# Side-chain changes in a nanobody against an Mrr-like domain protein

The target was the restriction system protein Mrr-like N-terminal domain-containing protein from Bacillota.

Target sequence: MKKMYFPSNGMLEEAVIKSLELLGGTATTKQINQKVIEVLELPDEVVQLEDESGLGTKLNYRLRWARTNLKSKGKIKNVSKGTWCLS

Starting nanobody, numbered sequentially: EVQLVESGGGLVQPGGSLRLSCAASGFFFGKHEKIGWVRRAPGKGEELVARLTIADGATYYADSVKGRFTISADISKNTAYLQMNSLRVEDTAVYYCARSYKSSGDTTTDAIWGQGTLVTVSS

In silico complex, binder last:
Amino acid sequence: MKKMYFPSNGMLEEAVIKSLELLGGTATTKQINQKVIEVLELPDEVVQLEDESGLGTKLNYRLRWARTNLKSKGKIKNVSKGTWCLS
Amino acid sequence: EVQLVESGGGLVQPGGSLRLSCAASGFFFGKHEKIGWVRRAPGKGEELVARLTIADGATYYADSVKGRFTISADISKNTAYLQMNSLRVEDTAVYYCARSYKSSGDTTTDAIWGQGTLVTVSS
């Protein structure tokens, strides 16, 4: 159960896709990250967890890489810097 | 516009050296910021390579690079660096510069990331 305190990479990737769908297909990084919190119903202690890298919260760190992975899979693309859309 | 721009990547033979730069624009490095280098090799996960805490100069290095890599910053040039010596094939990756910051009143803080610069170590 300790592994279930934080969403898996797969859950985060699915949540990014769902968030973009709910946001009308295009959204900024900030909009996506906040919508993911709603989609996954994440409690505040998960959202506020600092990443061990010291480079922001663990959630935002992992979401940055989730978006990179989804882009490499052709599932999302940048329409401009910091703005993403469904492919 | 707030951004980080990496440069200095390229092709190098094992045992060689490269110096990566990370130039900031649209903001200045502050006392409470951390600057980090993260790499992503093909087929592998992301690895924090090095981090510098601006306020006190404290550094962190991954075990895989200790003694070979050095992170530094030149505040007057608003630029951070990663000196990479004794490069190995295993160091081949895209290297990303990031800095953490916290906006007043924002409960979801994200790092600012550069676009990445490719380092290829091959004989």

All structures and effects reported here were computationally predicted rather than measured.

## Round 1: Asp110→Leu

Predicted binding deteriorated with Asp110→Leu in CDR3. The aspartate had grazed target Thr29, Asn33, Asn60 and Arg67, whereas leucine made no lasting contact, probably because it suited this polar patch poorly. Binder Thr109 also exchanged its backbone hydrogen bond to target Asn60 for a hydrogen bond to target Glu50.

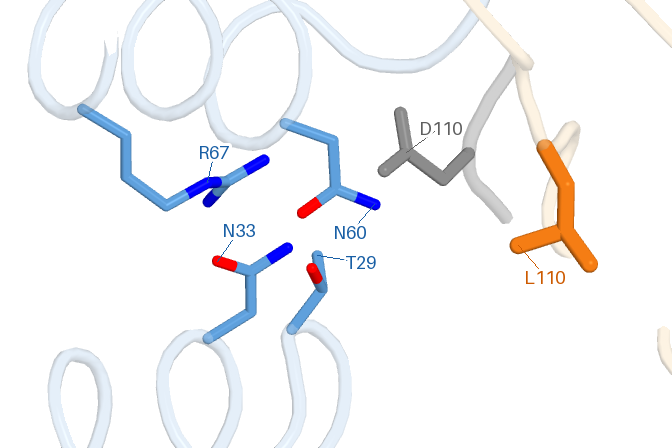
Asp110→Leu, with the old side chain gray, the new one orange, and target Thr29, Asn33, Asn60 and Arg67 blue. Only one of the repeated predictions is pictured each time, with dashes for its possible hydrogen bonds; the discussion ignores those that don't recur across predictions.

## Round 2: Ala98→Met

Ala98→Met in CDR3 was predicted to be detrimental to binding. Alanine had lightly touched target Leu55, and the variant could not be placed reliably on the target. Methionine may have been too large for the space.

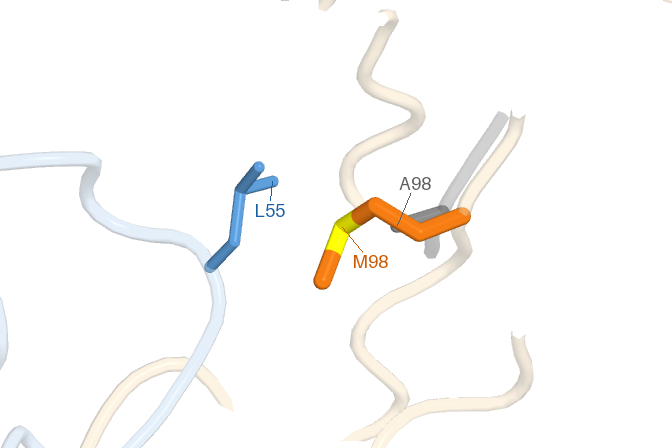
Ala98→Met beside target Leu55.

## Round 3: Asp110→Glu

Computed affinity after Asp110→Glu was essentially unchanged. The longer acid replaced glancing contacts with a hydrogen bond to target Asn33 and a salt bridge to target Arg67, while binder Lys102 paired with target Glu50. These additions brought no net benefit, and the starting design remained the running best.

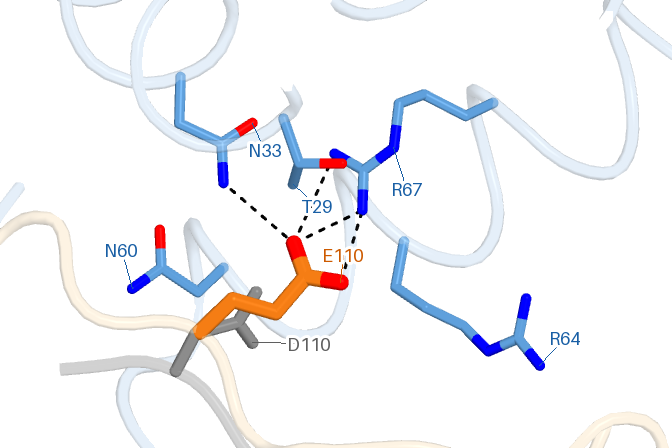
Asp110→Glu among target Thr29, Asn33, Asn60, Arg64 and Arg67.

## Round 4: Lys34→Arg and Ser100→Val

With Lys34→Arg in CDR1 and Ser100→Val in CDR3, the complex was predicted to form more readily, and both were carried forward. Where lysine had only brushed the target loop at Gly54 and Leu55, arginine hydrogen-bonded to the Gly54 backbone. Valine gave up serine's bond to that backbone but still rested against Leu55, a natural partner for a nonpolar side chain. Binder Asp110 took over from Thr109 in bonding to target Asn60. Neither change was tested alone.

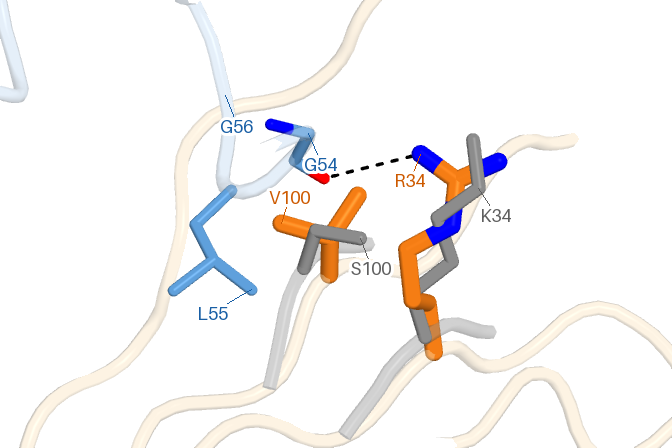
Lys34→Arg and Ser100→Val with target Gly54, Leu55 and Gly56.

## Round 5: Arg34→Thr

Grafting Arg34→Thr onto the running best left its modelled grip about the same. Threonine lost the hydrogen bond to target Gly54 and only skimmed the loop, and binder Arg51 lost contact with target Leu55. Arg34 was retained, although its bond appeared dispensable, suggesting that Val100 mattered more in the preceding gain.

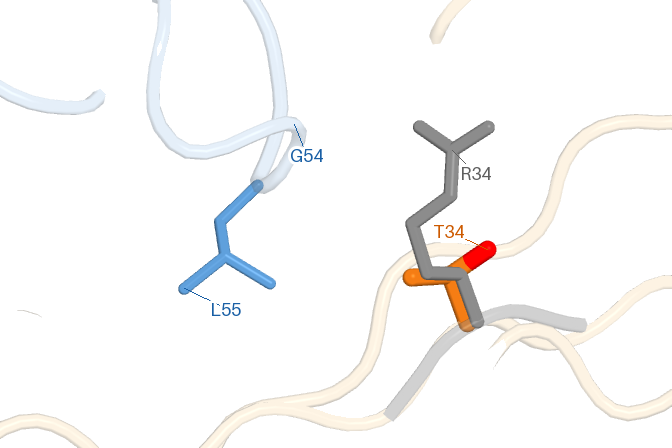
Arg34→Thr near target Gly54 and Leu55.

## Round 6: Thr108→Leu

Predicted binding held steady with Thr108→Leu in CDR3. Threonine had made marginal contact with target Glu50 and Thr57, while leucine lay against both and against Gly56. Covering this largely polar surface with a hydrocarbon probably offered little, and the change was not kept.

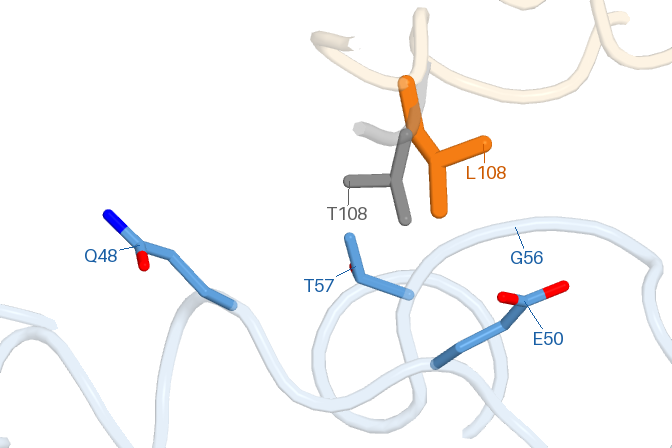
Thr108→Leu with target Gln48, Glu50, Gly56 and Thr57.

## Round 7: Thr53→Asp

Thr53→Asp in the binder's CDR2 was predicted to benefit binding and joined the running best. Neither residue touched the target consistently, so direct contacts did not explain the gain. Binder Arg34 newly leaned on target Leu55, which may indicate an indirect effect.

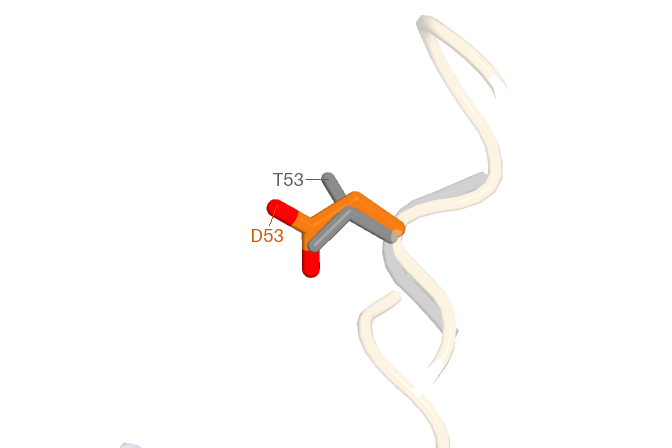
Thr53→Asp, with no target residue close enough to draw.

## Round 8: Arg51→Tyr and Thr108→Gln

Computed affinity was greatly reduced after Arg51→Tyr in CDR2 and Thr108→Gln in CDR3. Arginine had hydrogen-bonded to the backbone of target Ser53 and rested on Leu55, while threonine had only grazed target Glu50, Gly56 and Thr57. The variant gave no dependable model of the complex, and the two effects could not be separated.

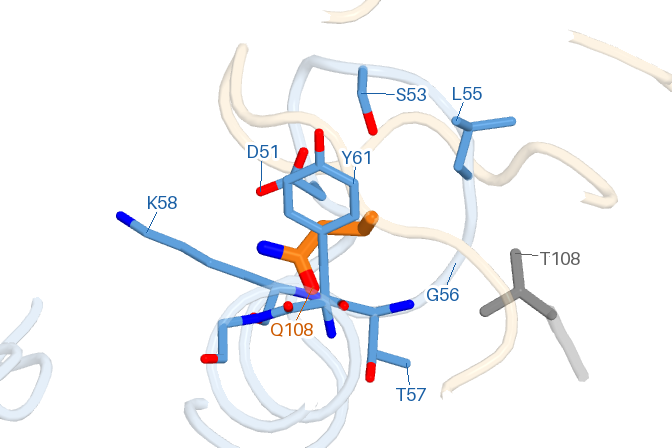
Thr108→Gln, laid onto the earlier design's pose, with target residues including Leu55, Gly56, Thr57 and Lys58.

## Round 9: Glu33→Asp and Tyr101→Gln

With Glu33→Asp in CDR1 and Tyr101→Gln in CDR3, the complex was expected to form more readily, and both were kept. Neither position held a stable target contact before or after, leaving the gain unexplained. They adjoined binder Arg34 and Val100, so an influence on loop shape was possible.

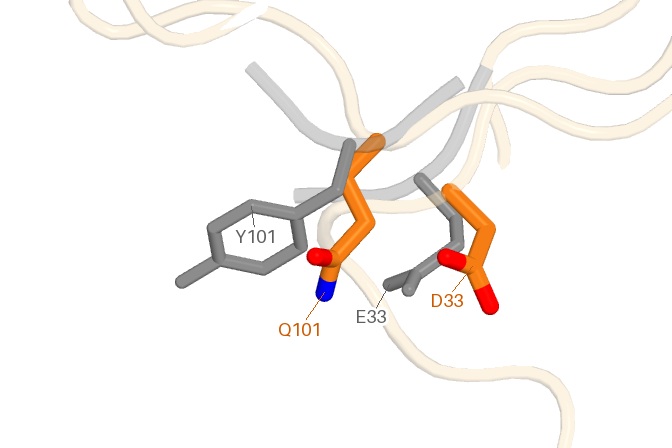
Glu33→Asp and Tyr101→Gln, with no target residue within drawing range.

## Round 10: Ser103→Thr

Adding Ser103→Thr in CDR3 left the predicted grip essentially unchanged, and it was not adopted. Neither side chain engaged the target. Binder Trp113 gained a backbone hydrogen bond to target Lys81, without evident benefit.

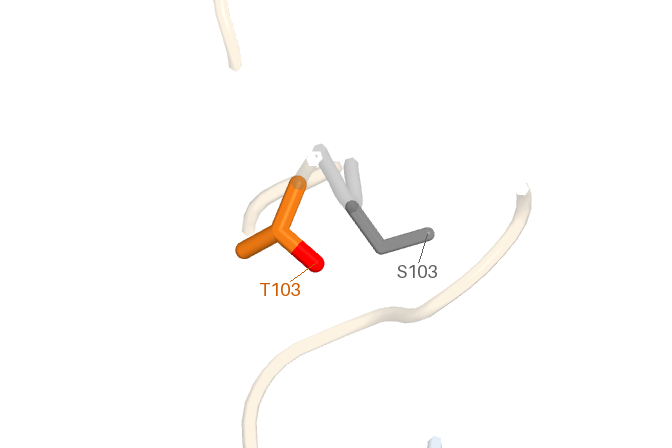
Ser103→Thr, with no target residue near enough to show.

## Round 11: Arg51→Thr

Predicted binding deteriorated sharply with Arg51→Thr. Arginine had bonded to the backbone of target Ser53, and without it the binder's placement became uncertain. This single change isolated the importance of Arg51, whose long, hydrogen-donating side chain probably reached the loop where threonine could not.

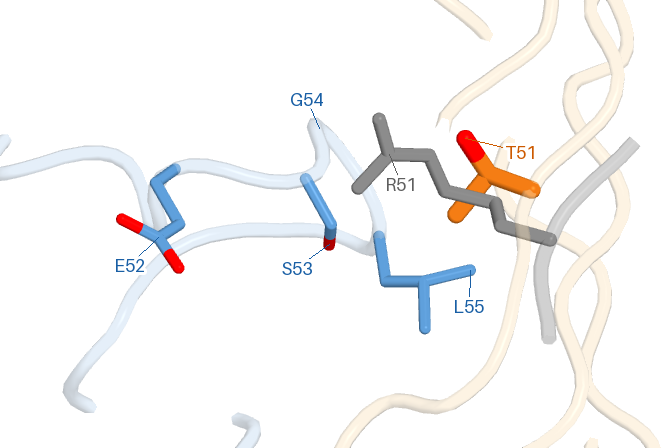
Arg51→Thr with target Glu52, Ser53, Gly54 and Leu55.

## Round 12: Thr107→Arg and Thr108→Tyr

Thr107→Arg and Thr108→Tyr in CDR3 were together predicted to be neutral and were not kept. Neither threonine had a persistent target contact in the running best. Arginine just reached target Gln48 and Glu50, and tyrosine grazed Glu50, consistent with a tolerant edge of the interface.

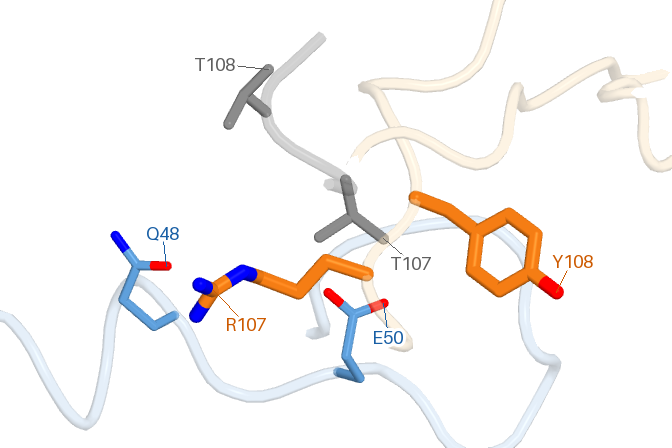
Thr107→Arg and Thr108→Tyr near target Gln48 and Glu50, with the old binder laid onto the new pose.

## Round 13: Arg34→Gln and Asp110→Tyr

Modelled affinity fell steeply after Arg34→Gln and Asp110→Tyr. Arginine had engaged target Gly54 and Leu55, and aspartate had bonded to target Asn60, but no reliable arrangement emerged for the variant. Because binder position 34 had tolerated threonine, the bulky tyrosine was the likelier cause, though this was not isolated.

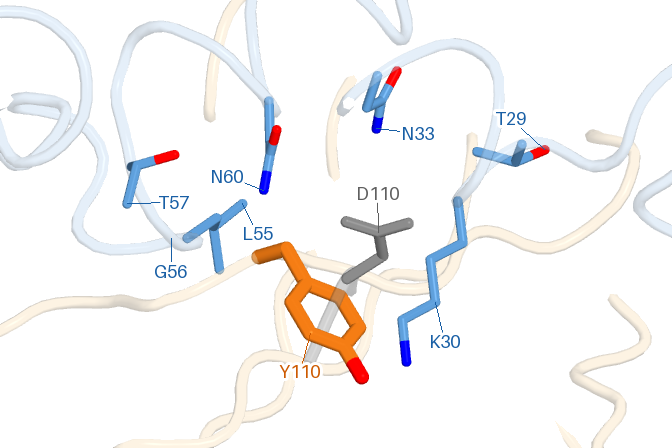
Asp110→Tyr, laid onto the earlier design's pose, with target residues including Thr29, Asn33 and Asn60.

## Round 14: Arg51→Trp and Asp110→Thr

With Arg51→Trp and Asp110→Thr, the complex was predicted to form far less readily. The hydrogen-bond partners of target Ser53 and Asn60 were both replaced, and the binder could not be positioned with confidence. Losing Arg51 may have sufficed, as in round 11.

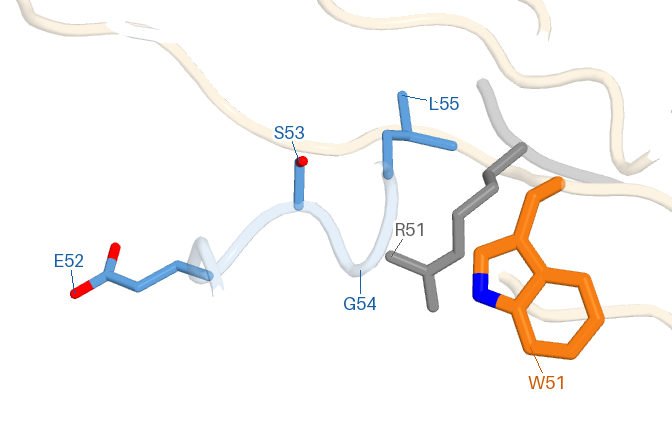
Arg51→Trp beside target Glu52 through Leu55.

## Round 15: Val100→Ile and Ala111→Ile

Grafting Val100→Ile and Ala111→Ile onto CDR3 greatly loosened the predicted grip. Valine had rested on target Leu55 and alanine had brushed it, whereas both isoleucines pressed against Leu55 and Gly56. Binder Asp110, however, lost its hydrogen bond to target Asn60, suggesting that the added bulk displaced CDR3.

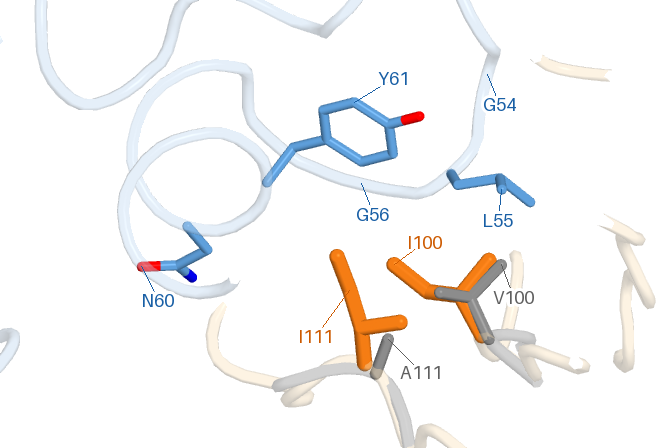
Val100→Ile and Ala111→Ile with target Gly54, Leu55, Gly56, Asn60 and Tyr61.

## Round 16: Thr107→Lys and Asp110→Asn

Computed binding held steady with Thr107→Lys and Asp110→Asn, and neither was carried forward. Lysine added a contact with target Gln48 that threonine had lacked, while binder Glu1 lost its contact with target Lys81. Asparagine preserved the hydrogen bond to target Asn60, implying that a negative charge was not essential at binder position 110.

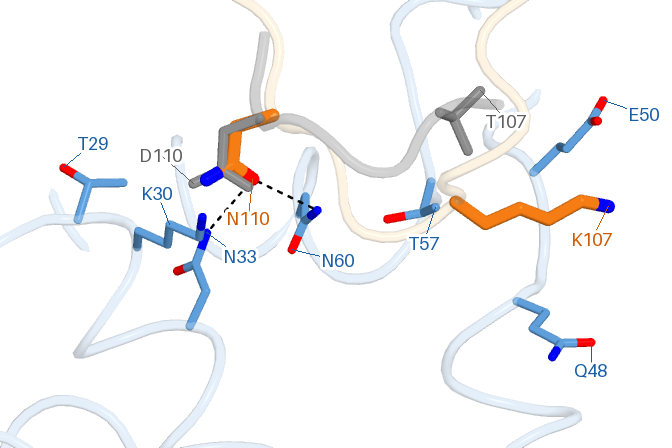
Thr107→Lys and Asp110→Asn near target residues including Gln48 and Asn60, with the old binder laid onto the new pose.

## Round 17: Ala98→Ile and Asp110→Thr

Ala98→Ile with Asp110→Thr was predicted to be strongly detrimental. Isoleucine met target Leu55 more fully than alanine had, but threonine lost the bond to target Asn60 and made no lasting contact. Crowding, the missing bond or both could have been responsible.

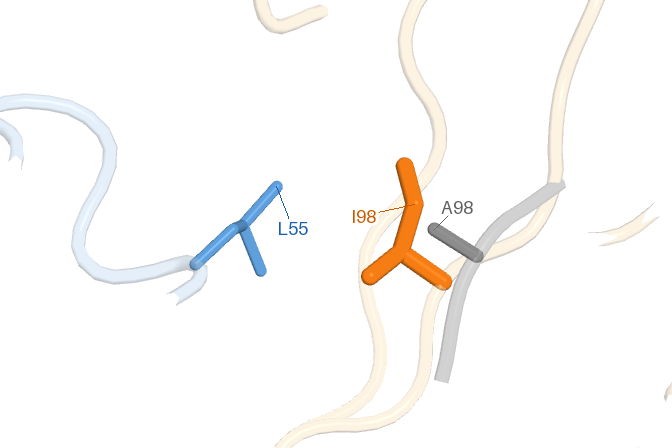
Ala98→Ile next to target Leu55.

## Round 18: Arg51→Tyr and Thr107→His

Expected affinity was much lower after Arg51→Tyr and Thr107→His. Tyrosine merely skimmed target Ser53, where arginine had bonded to the backbone. Binder position 107 made no consistent contact with either residue, so the loss of arginine was the more plausible cause.

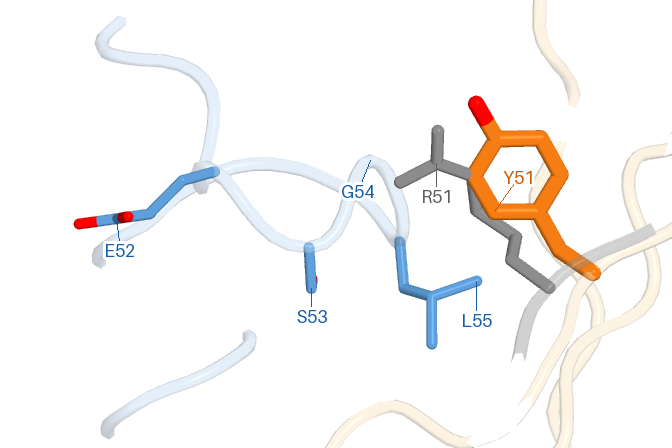
Arg51→Tyr with target Glu52, Ser53, Gly54 and Leu55.

## Round 19: Arg51→Gly and Asp110→Asn

With Arg51→Gly and Asp110→Asn, the complex was predicted to form far less readily. The original residues had bonded to target Ser53 and Asn60, and the variant yielded no trustworthy placement. Asn110 had been tolerated in round 16, which pointed to removal of the arginine side chain.

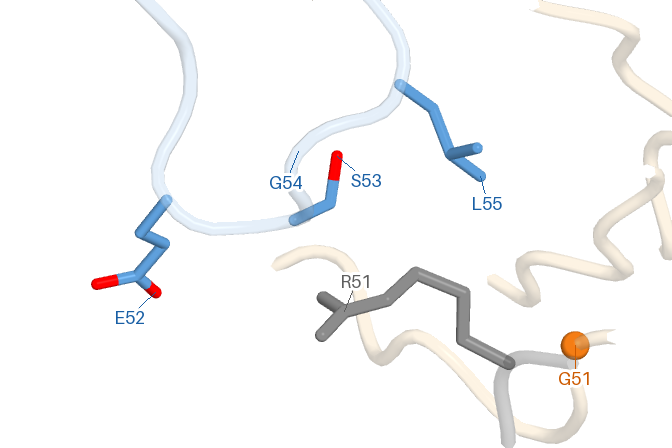
Arg51→Gly near target Glu52 through Leu55.

## Final design and target preferences

The overall best was the design from round 9, carrying Glu33→Asp, Lys34→Arg, Thr53→Asp, Ser100→Val and Tyr101→Gln. Its predicted binding was far better than that of the starting design, and its interface was modelled with moderate confidence.

Final sequence: EVQLVESGGGLVQPGGSLRLSCAASGFFFGKHDRIGWVRRAPGKGEELVARLDIADGATYYADSVKGRFTISADISKNTAYLQMNSLRVEDTAVYYCARVQKSSGDTTTDAIWGQGTLVTVSS

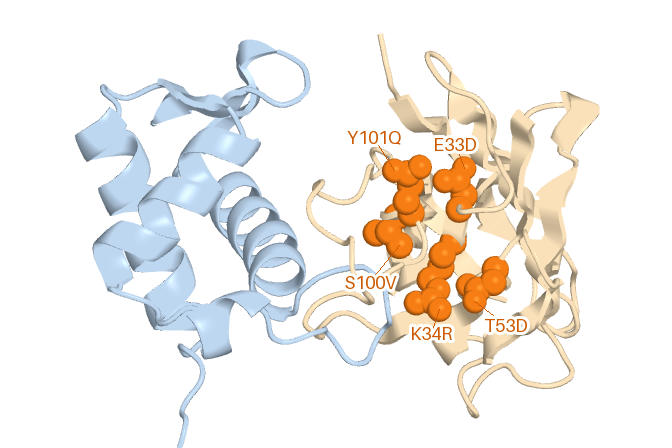
The final complex, with the target pale blue, the binder pale orange and the side chains that differ from the start as orange spheres.

In the model, the binder's framework covered a helical surface of the target. Binder Val38, Arg40, Glu46, Tyr96 and Trp113 surrounded target Trp65, with Trp113 also meeting target Tyr61 and Arg64, and Arg40 hydrogen-bonding to target Asn69. Binder Leu48 lay against target Ser53, and binder Glu1 and Gln3 against target Lys81. None of these framework positions was varied.

Along the target's Ser53–Leu55 loop, the predictions most clearly favored binder Arg51, which bonded to the backbone. They also favored a compact valine at binder position 100, with either arginine or threonine at 34. Binder position 110 suited aspartate, glutamate or asparagine, polar side chains able to hydrogen-bond to the patch around target Asn60. Binder Asp53 and the Asp33/Gln101 pair helped without direct contact.

The predictions disfavored replacing binder Arg51, enlarging Ala98, enlarging Val100 and Ala111 together, and placing leucine at 110. Tyrosine and threonine at 110 also fared poorly, though they were tested only alongside other changes. Extra contacts from binder positions 107 and 108 brought no predicted gain.